User: How does a binder grip a site that combines a strand's exposed hydrogen-bonding groups, a nonpolar patch and flexible positive side chains? The target is an Asp23/Gls24 family envelope stress response protein from Eubacteriales.

Target: MERRPIYPETEVSSSGSCIISERVLASIASTAASEVEGVASLAKHTHIKGLFSQQRVARSVVITSDENELILDLYVNLNMGCHIPTVAGAIQKNVKEAIQSMTGRVVTRVNVHVANVALETQEA

Starting binder: MIKVEPLFKIEHKGRTLELKKIIIEDDDDDDYYYELKLTEKDGDAITFYFSEGQVLKDILTFKKVILD

This is the structural model for those sequences.
């Protein structure tokens, strides 16, 4: 006799609303990041070997959220030759402002991951 | 297997700049890339991933930011 249901979906029953919120947050973040001058495109994990092992889907936005913190990891390709710290800082600011404006949630941290693939990938 | 080789770490005024070589050892092939990470005072981080090429310019740019 099992003390708890042993079907895979039981372990994720509490995350239904988190999944919906994550999609909304990801959409806001990706749009805000793309608006920043110097951003060539959003990156996929598959462009950065060693990072894709934790992901089931090639995603440009990874959200870590609990009641106290909202942390975003954004994966981007920047234009060749840009001043990376300046563009990344603008991404962080714009994403934080967009999330707070549209959802009221305060963003704890925005981490920007810049793939050095502007030369190796198609510029959109 | 992933092996991390730290190359340098600079701390200045609560900011951290760190360069690491990430080595991916696989059955047939070894591969690697570099990770240059700038962590700000508030915890926000910028991580730049690259294999080779224009590395020096980007490292100097990040170093200048941390010393500012």

Advisor: The structures and binding effects are all computed, not measured, and may be mistaken. The binder's fourth strand pairs its backbone with target Val112 and Val114, its helix rests against target Pro85, and its second and third strands meet target Lys49. Each binder mutant is compared with the parent sequence, the best design so far.

User: Rate isoleucine in place of Thr39, proline in place of Lys41 and asparagine in place of Asp68 for binding.

Advisor: Harmful, the predictions suggest. None of these third-strand and loop positions holds the target before or after. Binder Thr61 loses target His83, but the contacts don't show why.

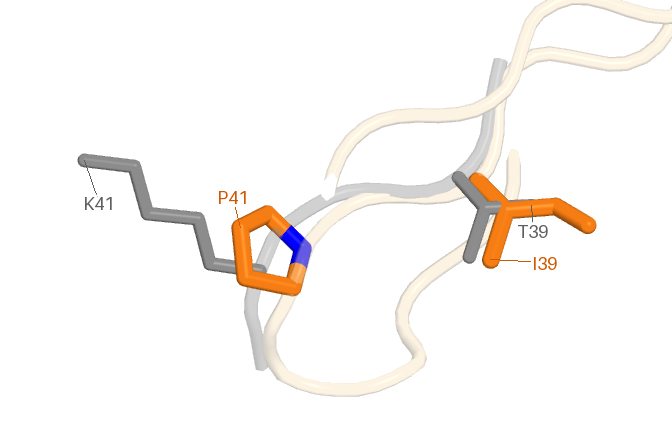
Isoleucine in place of Thr39 and proline in place of Lys41, with old side chains gray, new ones orange and no target residue (otherwise blue) near enough to draw. These views use one predicted model apiece and draw its polar contacts as dashes; the text goes by what most predictions agree on, which may be fewer bonds.

User: What does asparagine in place of Asp44 do to the strength of the complex?

Advisor: It is predicted to weaken it. This fourth-strand residue still touches target Gln92 and hydrogen-bonds to target Val110's backbone, but the neutral amide loses the salt bridge to target Lys96. With nothing replacing that link, its loss is the likely cost.

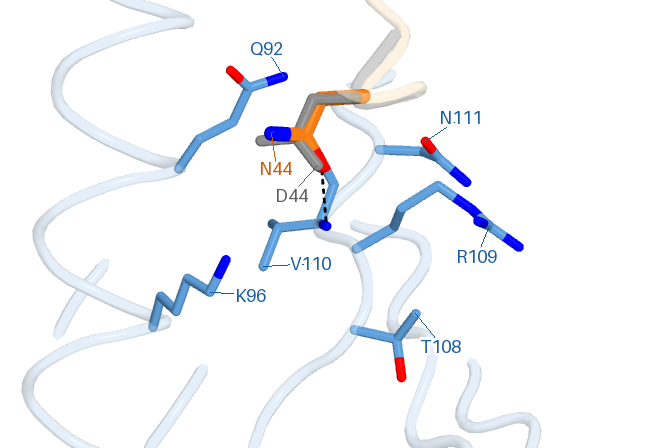
Asparagine in place of Asp44, beside target Gln92, Lys96 and Val110.

User: Do valine in place of Ile24 and threonine in place of Ser51 bring stronger binding than the parent sequence's?

Advisor: No, predicted binding is about equal. The shorter second-strand valine only grazes target Lys49, where isoleucine packed, and binder Asp31 loses its salt bridge to that lysine. The loop threonine newly brushes target Val117 and Ala118.

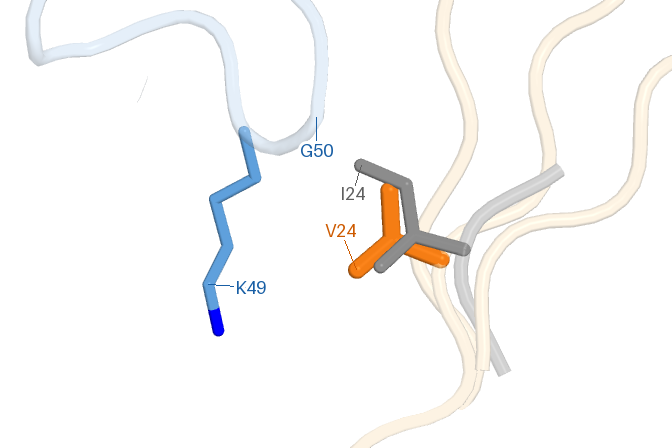
Valine in place of Ile24, near target Lys49 and Gly50.

User: How does tryptophan in place of Gly43 rate?

Advisor: Very harmful, by prediction. The fourth-strand glycine skims target Arg109 and Asn111, whereas the mutant cannot be placed reliably. There is probably no room for a bulky ring.

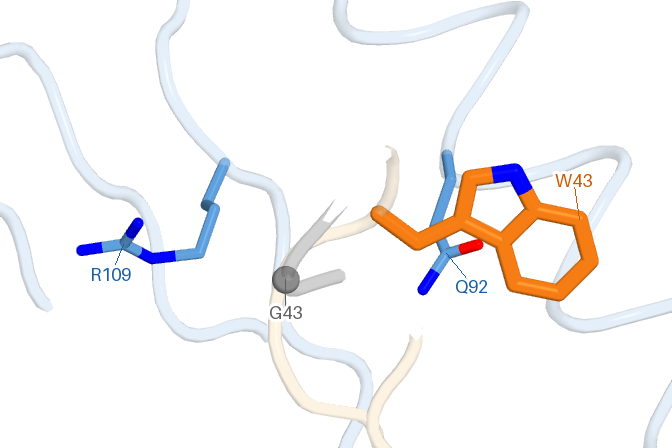
Tryptophan in place of Gly43, overlaid on the parent's pose near target Gln92 and Arg109.

User: What happens to the complex with glutamate in place of Tyr33, asparagine in place of Ile46 and histidine in place of Phe48?

Advisor: It is computed to weaken greatly, with no trustworthy bound arrangement. In the parent's sheet, Tyr33 covers target Ile48 and Lys49, Ile46 meets target Ala88, and Phe48 meets target Ile84, Val114 and Asn116. More polar replacements plausibly spoil this packing, though no single edit can be blamed.

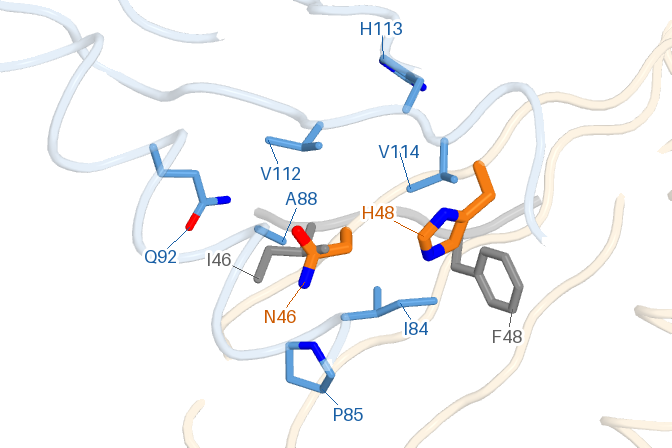
Asparagine in place of Ile46 and histidine in place of Phe48, near target Ile84, Ala88 and Val114.

User: Is binding stronger with isoleucine in place of Leu7, tyrosine in place of Phe48 and asparagine in place of Leu67?

Advisor: No, it is expected to roughly match the parent sequence. Tyrosine keeps an aromatic ring against target Ile84 and Val114, though contact with target Asn116 goes. The other two positions stay off the interface.

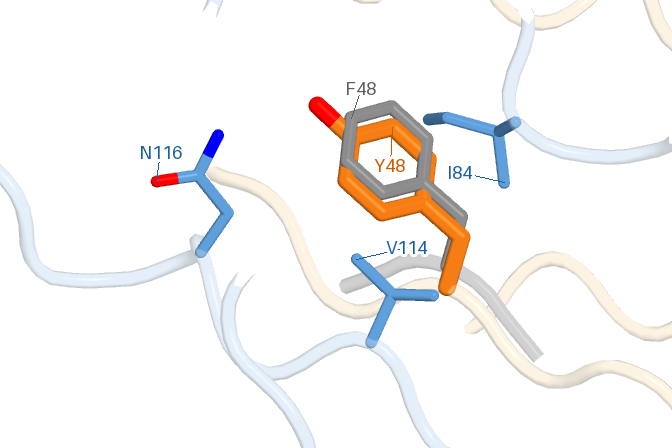
Tyrosine in place of Phe48, with target Ile84, Val114 and Asn116.

User: Rate valine in place of Ile2, histidine in place of Tyr33 and methionine in place of Phe50.

Advisor: Strongly harmful, as modelled. Histidine loses tyrosine's packing against target Ile48 and Lys49 and its hydrogen bond to the latter's backbone. Valine gives up a faint touch on target Gly50, and binder position 50 remains unengaged. Binder Asp31, Tyr49 and Thr61 also lose contacts. A loosened hold on the target's Lys49 loop may be responsible, but the edits aren't separated.

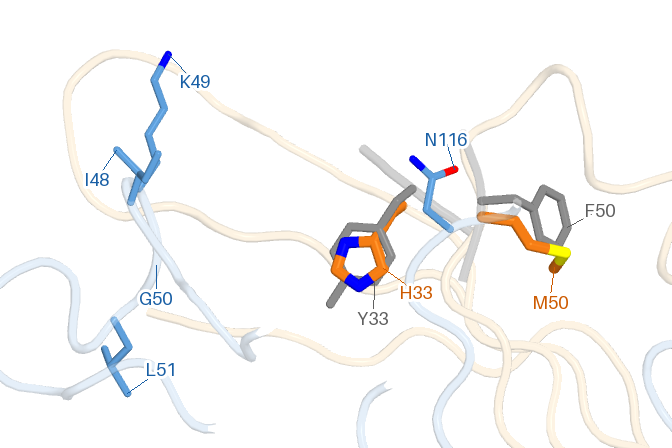
Histidine in place of Tyr33 and methionine in place of Phe50, near target Ile48, Lys49 and Asn116.

User: What does tryptophan in place of Tyr49 do to the complex?

Advisor: It weakens it, in the prediction. This fourth-strand residue keeps its backbone pairing and its packing against target Ile48 and His113, and adds target Tyr75, while binder Asp44 gains target Arg109. However, the hydrogen bond to target His113 disappears, suggesting that tyrosine's hydroxyl is worth more than extra surface.

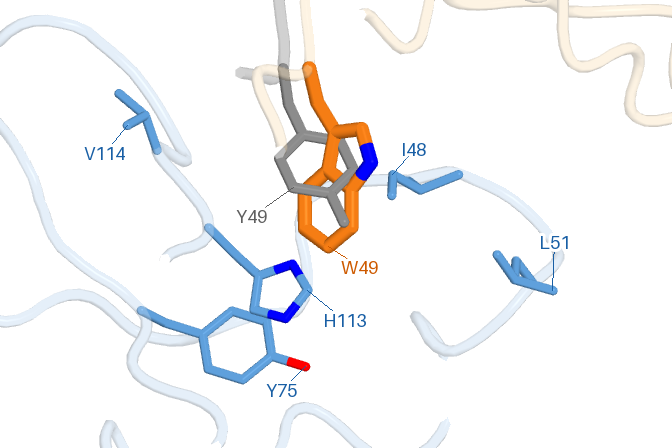
Tryptophan in place of Tyr49, among target Ile48, Tyr75 and His113.

User: Does leucine in place of Asp44 bring stronger binding?

Advisor: No, predicted binding falls sharply, and no dependable pose emerges. Leucine's side chain can reproduce neither the salt bridge to target Lys96 nor the hydrogen bond to target Val110, so it probably leaves polar groups unsatisfied.

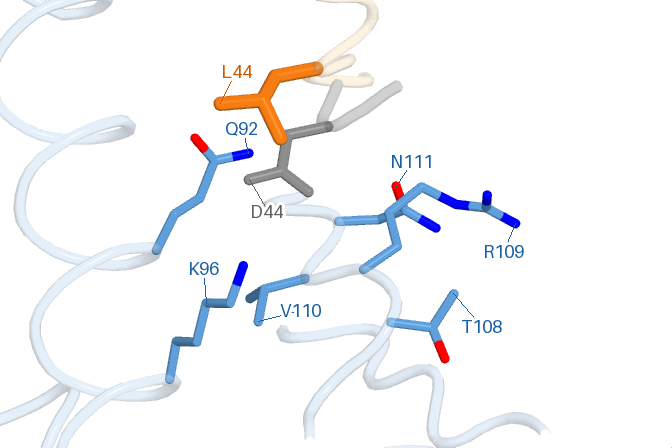
Leucine in place of Asp44, near target Gln92, Lys96 and Val110.

User: Rate glutamine in place of Ile2, asparagine in place of Asp42 and alanine in place of Ser51.

Advisor: Most likely neutral, so the starting binder remains the parent sequence. Position 2 trades a glancing contact with target Gly50 for one with Leu51. In the binder's loops, position 42 still skims target Lys96 and Arg109, and position 51 stays clear.

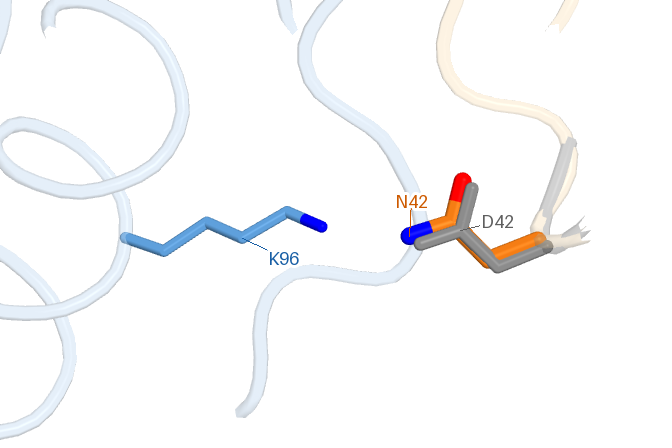
Asparagine in place of Asp42, near target Lys96.

User: What do glutamate in place of Asp26 and aspartate in place of Thr61 do to the complex's strength?

Advisor: They are predicted to raise it, and both are carried forward. Position 26 stays off the target, while the helix's aspartate lies against target His83 and Pro85, as threonine did. Binder Phe48, Tyr49 and Val55 gain target Ala115, Phe52 and Asn116, respectively, while contacts with target Ile48 and the salt bridge to target Lys49 drop away. A carboxylate may suit the neighbouring histidine, but neither edit is tested alone.

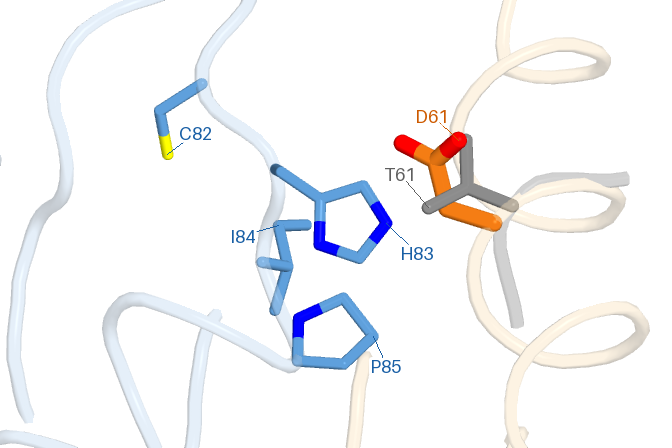
Aspartate in place of Thr61, beside target His83 and Pro85.

User: Does asparagine in place of Gln54 give stronger binding than this parent sequence?

Advisor: Yes, stronger binding is predicted, and the edit is kept. Neither loop residue steadily touches the target, so the contacts don't explain the gain.

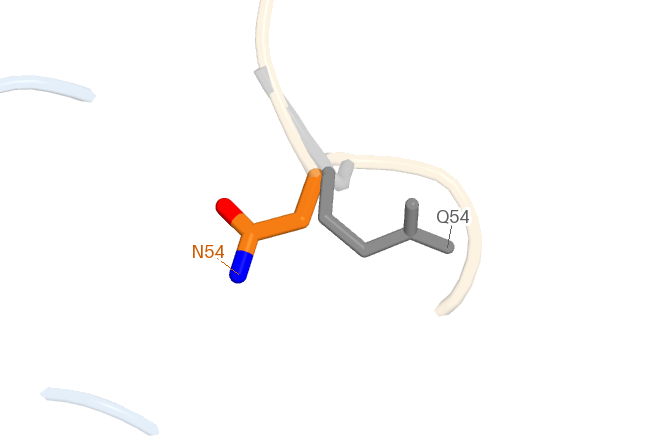
Asparagine in place of Gln54, with no target residue close enough to draw.

User: Rate asparagine in place of Asp44, histidine in place of Val55 and alanine in place of Ile66.

Advisor: Beneficial, by prediction, and all three join the parent sequence. Asparagine swaps the salt bridge to target Lys96 for a hydrogen bond, keeps target Arg109 and Val110, and leaves Gln92. Histidine loses valine's contact with target Asn116, and position 66 remains unengaged. Binder Asp42 also loses a salt bridge to target Lys96, and binder Ile46 loses target Pro85. Asparagine alone was unfavorable earlier, so the accompanying edits or changed parent probably matter.

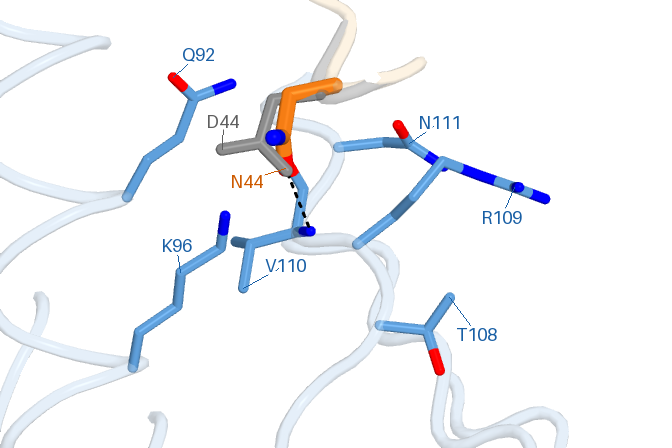
Asparagine in place of Asp44, with target Lys96, Arg109 and Val110.

User: What do serine in place of Asp42 and alanine in place of Ile46 do to the complex?

Advisor: Nothing notable is predicted, and neither is kept. Serine skims target Arg109 as aspartate did, while alanine only brushes target Ala88, where isoleucine packed. Binder Asn44 trades its hydrogen bond to target Lys96 for contact with Gln92. Bulk at binder position 46 seems dispensable here.

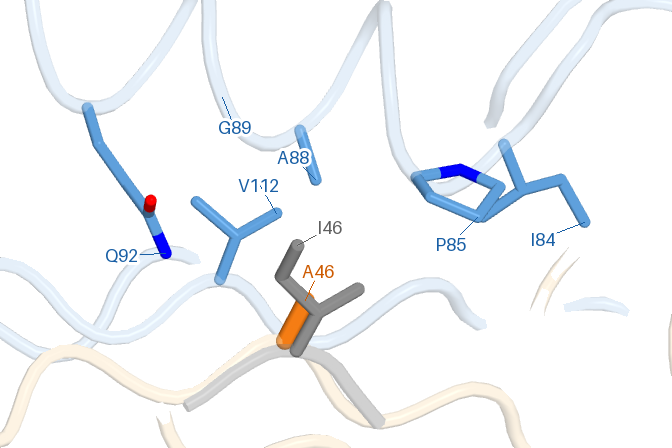
Alanine in place of Ile46, near target Ala88, Gln92 and Val112.

User: Does asparagine in place of Asp58 strengthen binding?

Advisor: No, modelled binding is about level, and the parent sequence stands. Either helix residue rests against target Ile84, a contact that presumably needs no charge.

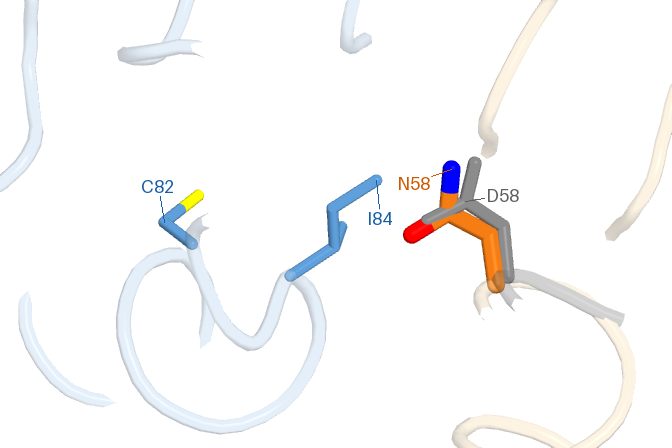
Asparagine in place of Asp58, beside target Cys82 and Ile84.

User: Rate serine in place of Asp31, isoleucine in place of Asn44 and leucine in place of Ala45.

Advisor: Harmful, according to the prediction. Serine loses the salt bridge to target Lys49, present again in this parent. Isoleucine still touches target Arg109 but forfeits hydrogen bonds to target Lys96 and Val110. Leucine preserves alanine's backbone bonds and adds packing against target Asn111, while target His113 switches from binder Tyr49 to Thr47. The lost polar links may explain the decline, though no edit is isolated.

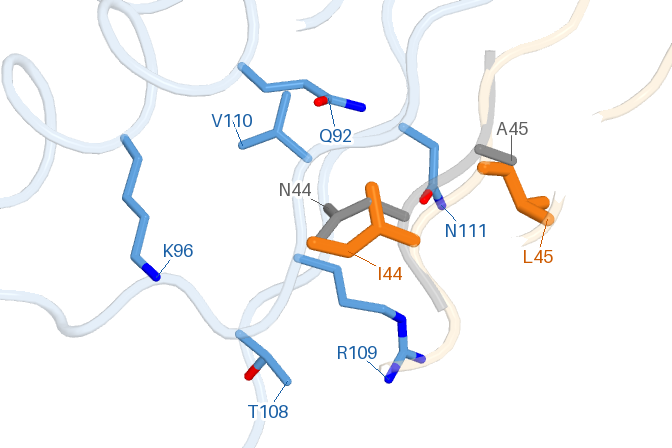
Leucine in place of Ala45 and isoleucine in place of Asn44, near target Lys96, Arg109 and Asn111.

User: Which design is best overall?

Advisor: This one: MIKVEPLFKIEHKGRTLELKKIIIEEDDDDDYYYELKLTEKDGNAITFYFSEGNHLKDILDFKKVALD

It carries Glu26, Asn44, Asn54, His55, Asp61 and Ala66, and is predicted to bind far better than the start, with a confidently modelled interface.

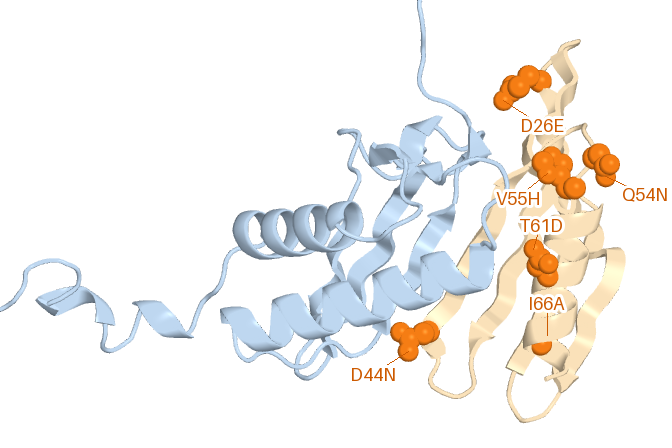
The final complex, with the target pale blue, the binder pale orange and side chains that differ from the start as orange spheres.

User: What does this target want from a binder?

Advisor: The predictions favor a strand whose residues 45, 47 and 49 pair with the backbone of target Val112 and Val114. Along that binder strand, they favor glycine at 43, a hydrogen-bonding aspartate or, in some settings, asparagine at 44, phenylalanine or tyrosine at 48 against target Ile84, and tyrosine at 49 for target His113. On the flanks, binder Tyr33 holds target Ile48 and Lys49, while binder Asp61, Phe62 and Val65 cover target Pro85.

They disfavor tryptophan at binder positions 43 and 49 and nonpolar side chains at 44. Evidence from combined edits also cautions against replacing binder Tyr33 or making binder positions 46 and 48 polar together.